A nanobody against pyridoxamine 5'-phosphate oxidase

The target is pyridoxamine 5'-phosphate oxidase from Nonomuraea: MYQNGTGDRRLRELPETEALRLLAEVPFGRVVFTRHALPAIRPVNHVVVDGRIVIRSSPGTILGSHVAPAEAVVVAYEADELDGHERLGWSVIVTGVARLVTDPEEAALLRGMLTPWVAGEMEQVIRIQPEIVNGFALVPADARDGARTKIGPAG

The starting nanobody, numbered sequentially rather than by an antibody scheme, is: QVQLQESGGGLVQPGGSLRLSCAASGFTSSVIVMSWVRQAPGEGREWVSYINIEDGAKYYARSVKGRFTIARDNVKNTLYLLMDSLKSDDTAVYYCARIDRGDGPNEFSIHWGQGTQVTVSS

The predicted pose of the binder on its target:
């Protein structure tokens, strides 16, 4: 349904630095990877440490069966804050290289920064180095380029 | 700016003890973890111990648990590592490392010291 003057929206391409900042503002996203030669996607919590995305994964899901200690896997990572009611928001897609955090104490430290509530599980910690960062904001049609995006979730 | 300086390393015989110190300068209100990390020649970094600043919880690598003690002096802004029952496998450069909150709520950074050498030789 089209509504001119009240619901008009346009896409604004985000600079890489703004896109990464927005990704760091939200606590979770979706990792896209290959499993058994097919695309797969999982919602996951994340933090950003020194410009790298850090997530948790169950063994044998993203990296466990395909990754020797030195190996890396290319993944995509998406985070967004889109309000379906207001039709405003942003989305960021990172293509990057995922590696297992192999030091047990570093992994435990990072895991604690993500969620302290998953006690008792032997979960892998994965670090994603961003290589390609793409983002867009869905803004009102009359918004100026470079204007700060004011987007809140519709409860 | 954050600056970290380690001291207290040296040569010690197996079974001996050392106390490492890490003096921190710069702004400290954003710190969430203070830690010790070591690197033996030709090897990757190994996180040895850390303190969560928020709740005071302490963590130790299995290889050092029961032999090493981490402690913090809030007045002096100094982190310590008390190392007892030292073994040749403990030979490494020991770094002080600090994790700080970044600008965003889910953003963090790690600051590293310059390291102090610990050598345990028979």
């Amino acid at each position: 349904m089209y509504q001119n003057g009240t619901g008009d929206r346009r896409l604004r391409e985000l600079p890489e630095t703004e896109a990464l900042r927005l990704l760091a503002e939200v606590p979770f996203g979706r990792v896209v990877f290959t499993r058994h030669a097919l695309p797969a996607i999982r919602p996951v919590n994340h933090v950003v440490v020194d410009g790298r995305i850090v997530i948790r994964s169950s063994p044998g899901t993203i990296l466990g069966s395909h990754v020797a200690p030195a190996e890396a896997v290319v993944v995509a990572y998406e985070a967004d804050e889109l309000d379906g009611h207001e039709r405003l928001g942003w989305s960021v897609i990172v293509t990057g290289v995922a590696r297992l955090v192999t030091d047990p104490e570093e992994a435990a430290l990072l895991r604690g920064m993500l969620t302290p509530w998953v006690a008792g599980e032997m979960e892998q910690v994965i670090r994603i180095q961003p290589e390609i960062v793409n983002g867009f904001a869905l803004v009102p049609a009359d918004a100026r380029d470079g204007a700060r995006t004011k987007i809140g979730p519709a409860g | 700016q954050v600056q970290l300086q380690e001291s207290g390393g040296g040569l010690v015989q197996p079974g001996g003890s050392l106390r490492l110190s890490c003096a921190a300068s710069g702004f400290t209100s954003s710190v969430i973890v203070m830690s010790w990390v070591r690197q033996a020649p030709g090897e990757g970094r190994e996180w040895v111990s850390y303190i969560n600043i928020e709740d005071g919880a302490k963590y130790y690598a299995r290889s050092v648990k029961g032999r090493f003690t981490i402690a913090r002096d809030n007045v002096k802004n100094t982190l310590y590592l008390l190392m007892d029952s030292l073994k040749s496998d403990d030979t490494a450069v020991y770094y002080c490392a600090r994790i700080d909150r970044g600008d965003g709520p889910n953003e963090f950074s790690i600051h590293w010291g310059q390291g102090t050498q610990v050598t345990v030789s028979s």

Every structure and binding effect described here is a computed prediction, not a measurement.

Round 1 makes three substitutions in the binder's CDR3: alanine in place of Gly104, leucine in place of Glu107 and tyrosine in place of Phe108. Predicted binding improves. Glycine only grazes target Glu25, whereas alanine rests against both Ala24 and Glu25 on that helix. Leucine keeps the glutamate's contact with target Ala24 and adds Val48. Tyrosine, like phenylalanine, lies against target Val47, Val49 and Met113, with backbone hydrogen bonds to Val48 and Asp50. Binder Asn106 also gains packing against target Ala24. Better coverage of this nonpolar patch may explain the gain, though no single substitution can be credited. This variant becomes the parent sequence.

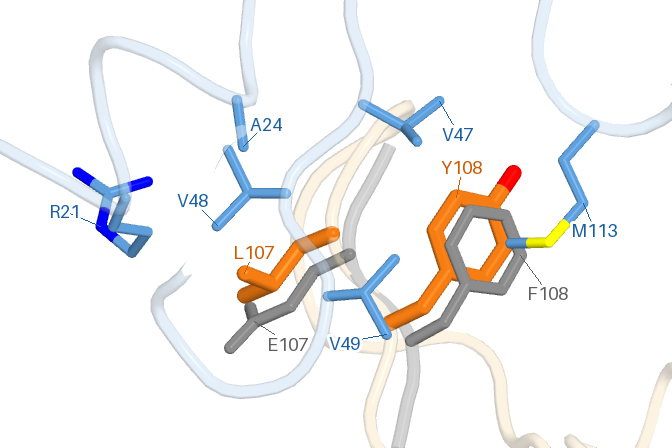
Tyrosine in place of Phe108 and leucine in place of Glu107, with old side chains gray, new ones orange, and target residues including Ala24, Val48 and Met113 blue. Each close-up shows one of several predicted models, with close polar atoms joined by dashes; the text follows the consensus of the predictions, so the two can differ.

Round 2, with tryptophan in place of binder Tyr108, is computed to bind far more weakly. The tyrosine sits against target Val47, Val49 and Met113, but the variant has no reliable placement. The larger indole probably cannot fit while the backbone stays paired with the target strand. Tyrosine stays.

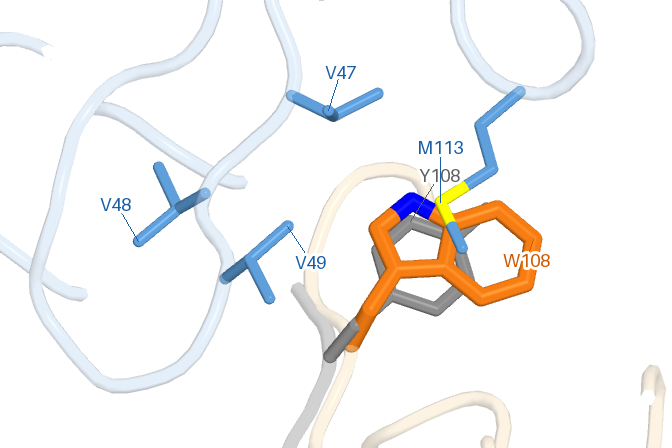
Tryptophan in place of Tyr108, beside target Val47, Val48, Val49 and Met113.

Consider round 3, which gives the binder lysine in place of Tyr50, leucine in place of Ile99 and phenylalanine in place of Leu107. Predicted binding worsens sharply. In the parent sequence, Tyr50 touches target Glu105 and Leu109 and hydrogen-bonds to the latter's backbone, Ile99 meets target Leu109 and Met113, and Leu107 spans target Ala24 and Val48. With all these contacts at stake and no trustworthy model of the variant, the cause is unresolved. None of the three is kept.

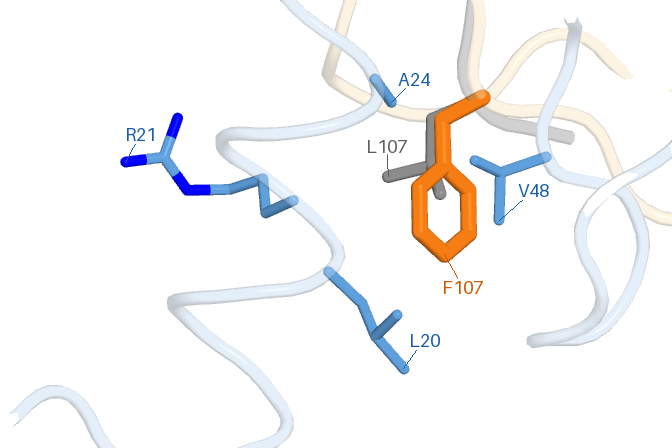
Phenylalanine in place of Leu107, near target Leu20, Arg21, Ala24 and Val48.

With phenylalanine in place of binder Tyr50, serine in place of Asn106 and methionine in place of Ile110, round 4 badly undermines the modelled interaction. Asn106 hydrogen-bonds to the target backbone at Ala24, Val26 and Val48, while Ile110 lies against target Val49 and Asp50. Serine may be too short to maintain the asparagine's network, and phenylalanine lacks the tyrosine hydroxyl, but the new contacts are too uncertain to assign blame. The parent sequence stands.

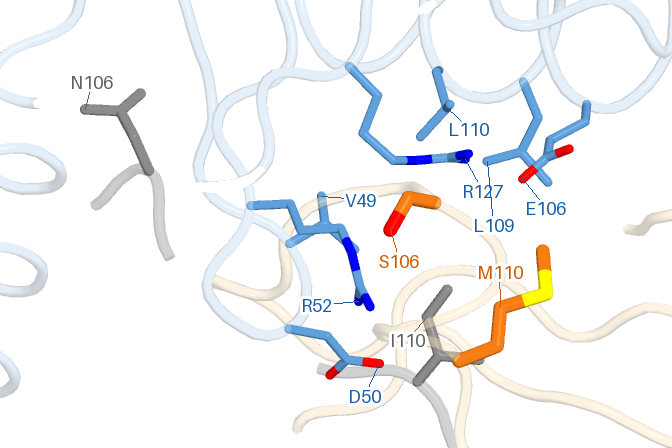
Serine in place of Asn106 and methionine in place of Ile110, overlaid on the parent's pose, with target Val49, Asp50 and Leu109.

Round 5 concerns asparagine in place of binder Ala104, isoleucine in place of Leu107 and phenylalanine in place of Tyr108. Predicted binding falls steeply, and the set is dropped. The parent residues cover target Ala24, Glu25 and the strand around Val48, while the variant finds no convincing position. Phenylalanine makes the same contacts as tyrosine in the starting design, so suspicion falls more on the other two substitutions.

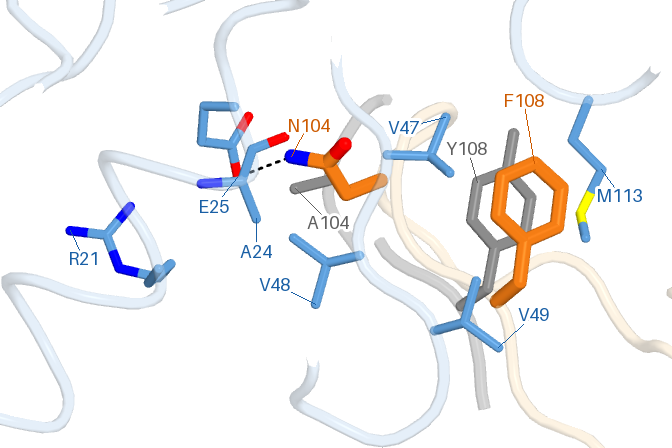
Phenylalanine in place of Tyr108 and asparagine in place of Ala104, with target Ala24, Glu25, Val49 and Met113.

For isoleucine alone in place of binder Leu107, round 6 computes much weaker binding. Leucine bridges target Ala24 and Val48, whereas the isoleucine variant cannot be placed with confidence. Branching next to the backbone may disturb a segment whose neighbours on both sides hydrogen-bond to the target. This substitution could by itself account for round 5, and leucine remains.

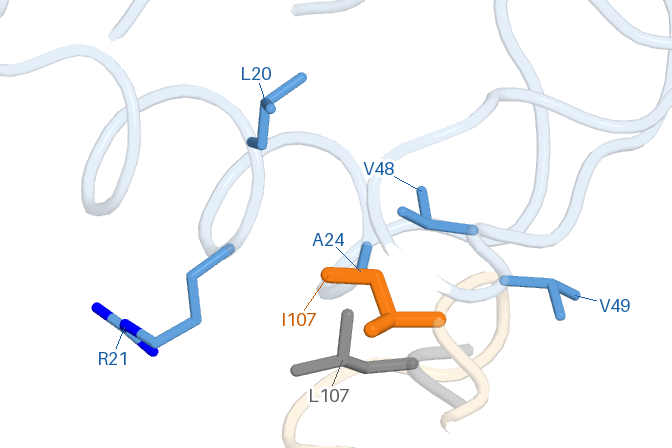
Isoleucine in place of Leu107, overlaid on the parent's pose near target Ala24, Val48 and Val49.

Take round 7, with isoleucine in place of binder Tyr50, tryptophan in place of Tyr108 and asparagine in place of Ile110, which is expected to bind far worse. No dependable complex emerges. The tryptophan is already damaging alone, so this says little about losing the aromatic ring on target Leu109 or putting a polar group by target Val49. All three are discarded.

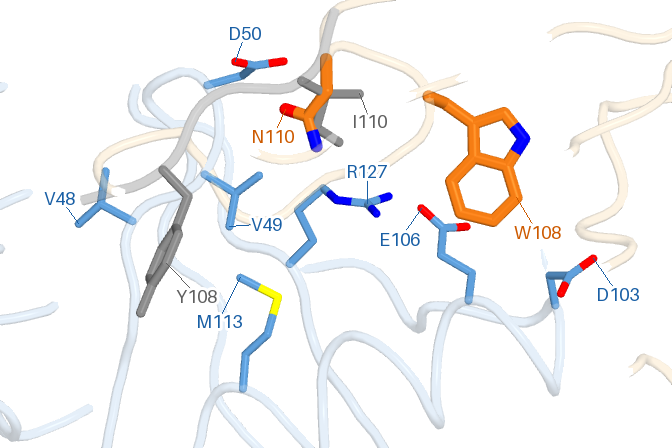
Tryptophan in place of Tyr108 and asparagine in place of Ile110, overlaid on the parent's pose near target Val49, Asp50 and Met113.

Due to arginine in place of binder Pro105, the predicted interaction in round 8 is severely weakened. Proline rests on target Glu25. Arginine might seem a natural partner for that acid, yet the variant has no well-defined binding position. Proline's rigidity probably helps to present the neighbouring Asn106, and proline is retained.

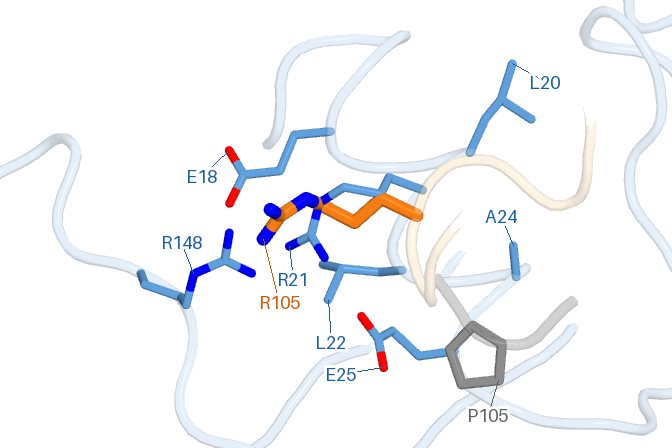
Arginine in place of Pro105, overlaid on the parent's pose near target Arg21, Ala24 and Glu25.

In round 9 it is glutamine in place of binder Leu107, and predicted binding holds about level. Glutamine touches target Ala24 but gives up Val48, and binder Tyr50 loses its hydrogen bond to target Leu109. Neither contact therefore appears essential. Glutamine, like leucine, is unbranched at its first side-chain carbon, which suggests that shape matters more here than hydrophobicity. The parent sequence keeps leucine.

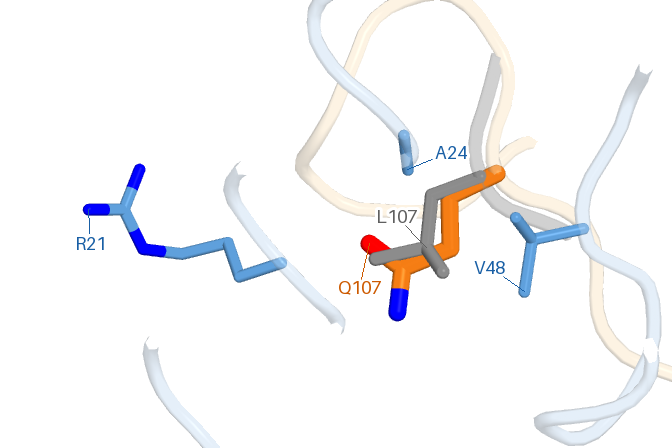
Glutamine in place of Leu107, beside target Arg21, Ala24 and Val48.

Lysine in place of binder Ser109, in round 10, gives tighter computed binding. Both residues only brush target Asp50, and the hydrogen bond from binder Tyr50 to target Leu109 disappears, so direct contacts do not explain the gain. Longer-range attraction between the lysine and the aspartate is one possibility. Lys109 joins the parent sequence.

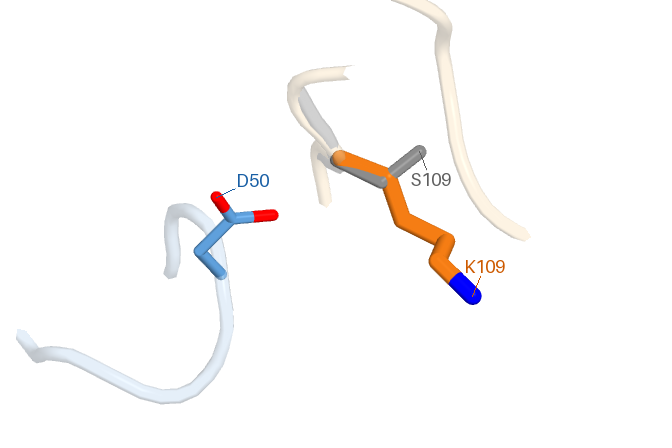
Lysine in place of Ser109, near target Asp50.

Consider next lysine in place of Asn52 in the binder's CDR2, which improves predicted binding in round 11. Neither residue makes lasting contact with the target, leaving the reason open. Added positive charge may complement the site's many acidic residues. Lys52 is carried forward.

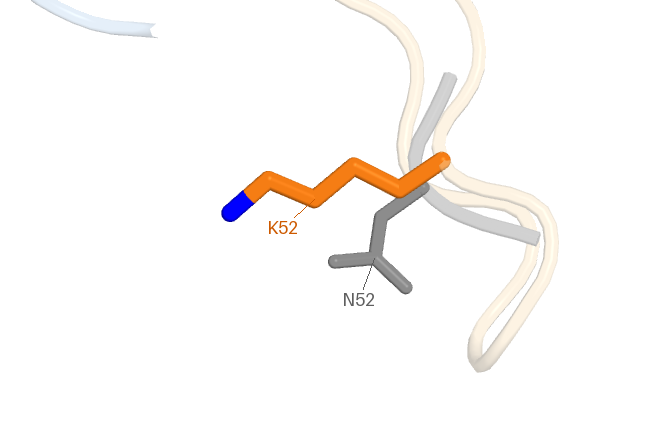
Lysine in place of Asn52, with no target residue close enough to draw.

With lysine in place of binder Pro105, arginine in place of Leu107 and phenylalanine in place of Tyr108, the modelled interaction in round 12 is greatly undermined. The old residues meet target Glu25, Ala24 and the Val47 to Val49 strand, while the new ones cannot be reliably located. Losing the proline may be enough, given round 8, and positive charge evidently does not guarantee a gain. The parent sequence is unchanged.

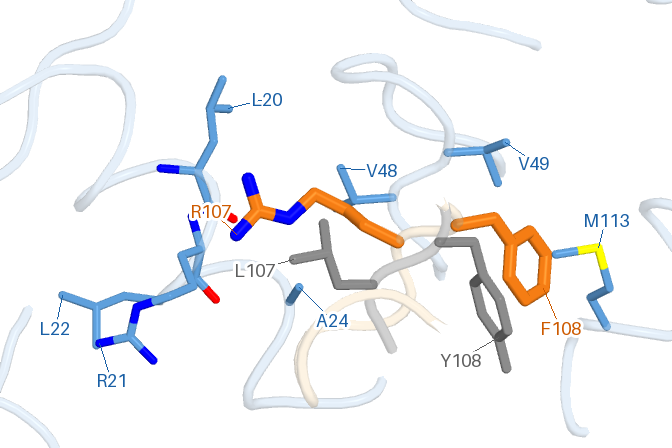
Phenylalanine in place of Tyr108 and arginine in place of Leu107, overlaid on the parent's pose near target Ala24, Val48 and Met113.

Round 13 brings tryptophan in place of binder Val33 and valine in place of both Tyr50 and Asn106. Predicted binding is far worse, with no credible bound arrangement. Val33 and Tyr50 both touch target Leu109, so two substitutions reshape that contact, while the third removes an amide suited to bonding with the target backbone. Their effects cannot be separated, and none is adopted.

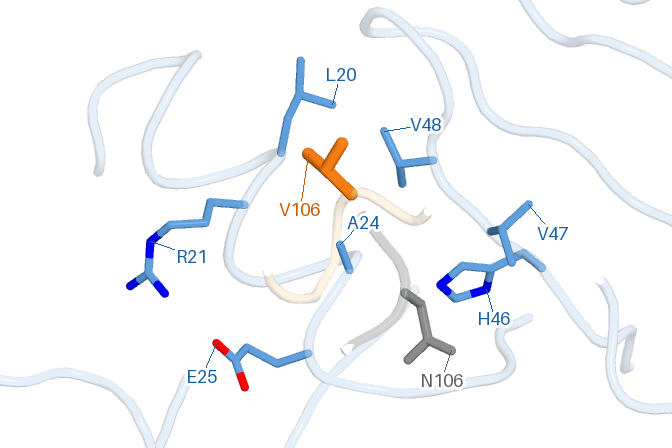
Valine in place of Asn106, overlaid on the parent's pose near target Ala24, Val47 and Val48.

The computed result for round 14, tyrosine in place of binder Ile110, is much weaker binding. Isoleucine fits against target Val49 and Asp50, and its backbone hydrogen-bonds to Asp50. The variant's contacts are uncertain, but a long aromatic side chain may crowd this end of the paired strand. Isoleucine stays.

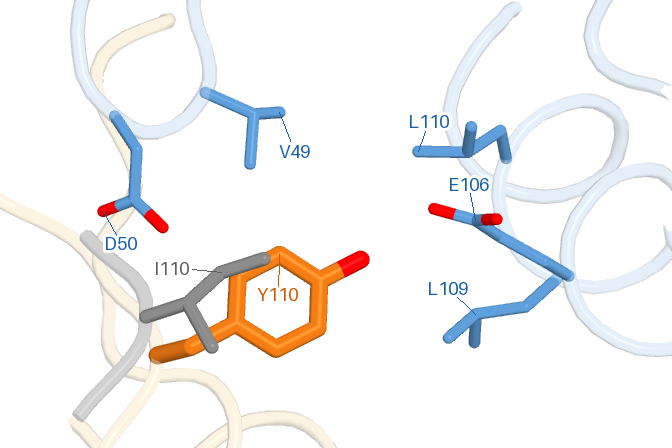
Tyrosine in place of Ile110, with target Val49, Asp50, Glu106 and Leu109.

Take isoleucine in place of binder Leu107 again in round 15, now with both lysines present, where it worsens predicted binding. This time the complex remains interpretable. Isoleucine keeps target Val48 but loses Ala24, binder Ala104 also loses target Ala24, and binder Asn106 loses target Pro27. These wider losses support the idea that branching near the backbone displaces the loop. Leucine is kept.

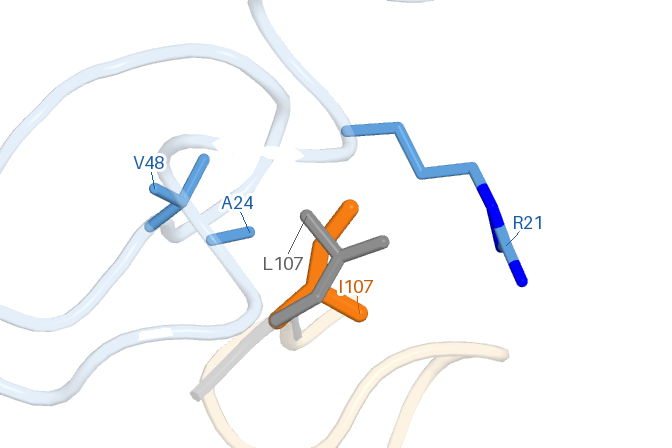
Isoleucine in place of Leu107, beside target Arg21, Ala24 and Val48.

With asparagine in place of binder Asp103, round 16 leaves the predicted interaction essentially undisturbed. Aspartate only skims target Arg21 and Glu25, whereas asparagine settles against Arg21. Between a basic and an acidic neighbour, removing the charge may have offsetting effects. The substitution is not carried forward.

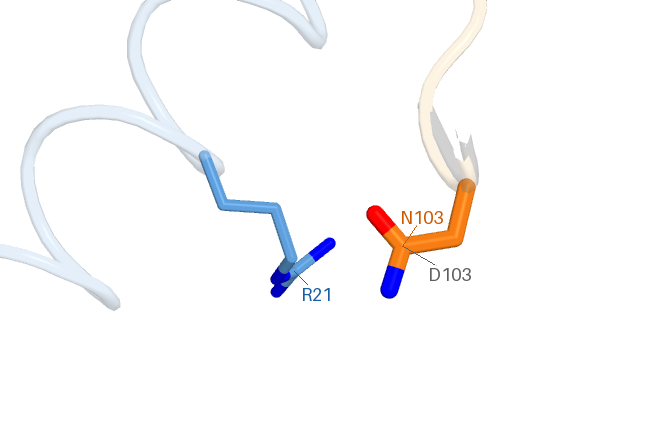
Asparagine in place of binder Asp103, beside target Arg21.

In round 17 it is leucine in place of binder Tyr50, and predicted binding deteriorates greatly. Tyrosine lies against target Leu109, while the leucine variant has no secure placement. Since the parent sequence already lacks the tyrosine's hydrogen bond, the ring's reach and broad face are the likelier loss. Tyrosine is retained.

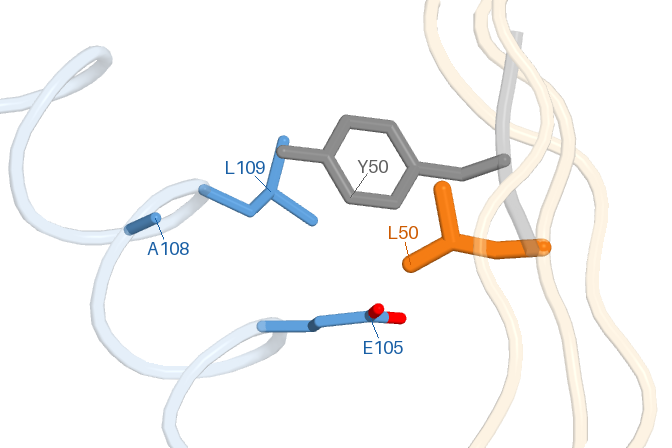
Leucine in place of Tyr50, near target Glu105, Ala108 and Leu109.

The best design comes from round 11 and carries Lys52, Ala104, Leu107, Tyr108 and Lys109. It has a confidently modelled interface and is predicted to bind far better than the start: QVQLQESGGGLVQPGGSLRLSCAASGFTSSVIVMSWVRQAPGEGREWVSYIKIEDGAKYYARSVKGRFTIARDNVKNTLYLLMDSLKSDDTAVYYCARIDRGDAPNLYKIHWGQGTQVTVSS

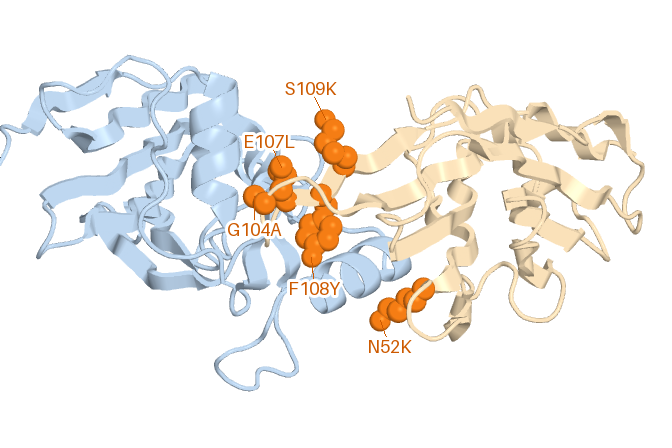
The whole final complex, with the target pale blue, the binder pale orange and the side chains that differ from the start as orange spheres.

The predictions favor a binder whose CDR3 pairs with the target backbone at Val48 and Asp50 and covers the nonpolar surface alongside. On the binder, that means alanine at 104 and proline at 105 against the target's Ala24 and Glu25 helix, asparagine at 106 for hydrogen bonding, leucine at 107 (glutamine is tolerated), a tyrosine-sized ring at 108 and isoleucine at 110. The case for Ala104 and Asn106 rests on contacts and combined substitutions only. A second patch gathers binder Val33, Trp47, Tyr50 and Ile99 around target Leu109, with Trp47 also hydrogen-bonding to target Asp103 and Glu106. Of those four, only Tyr50 is tested alone, and its ring appears important.

The predictions also favor lysine at binder positions 52 and 109, outside the packed interface. They disfavor arginine at 105, isoleucine at 107, tryptophan at 108, tyrosine at 110 and leucine at 50, which argues for preserving the shape of the contacting core and adding positive charge at its margins.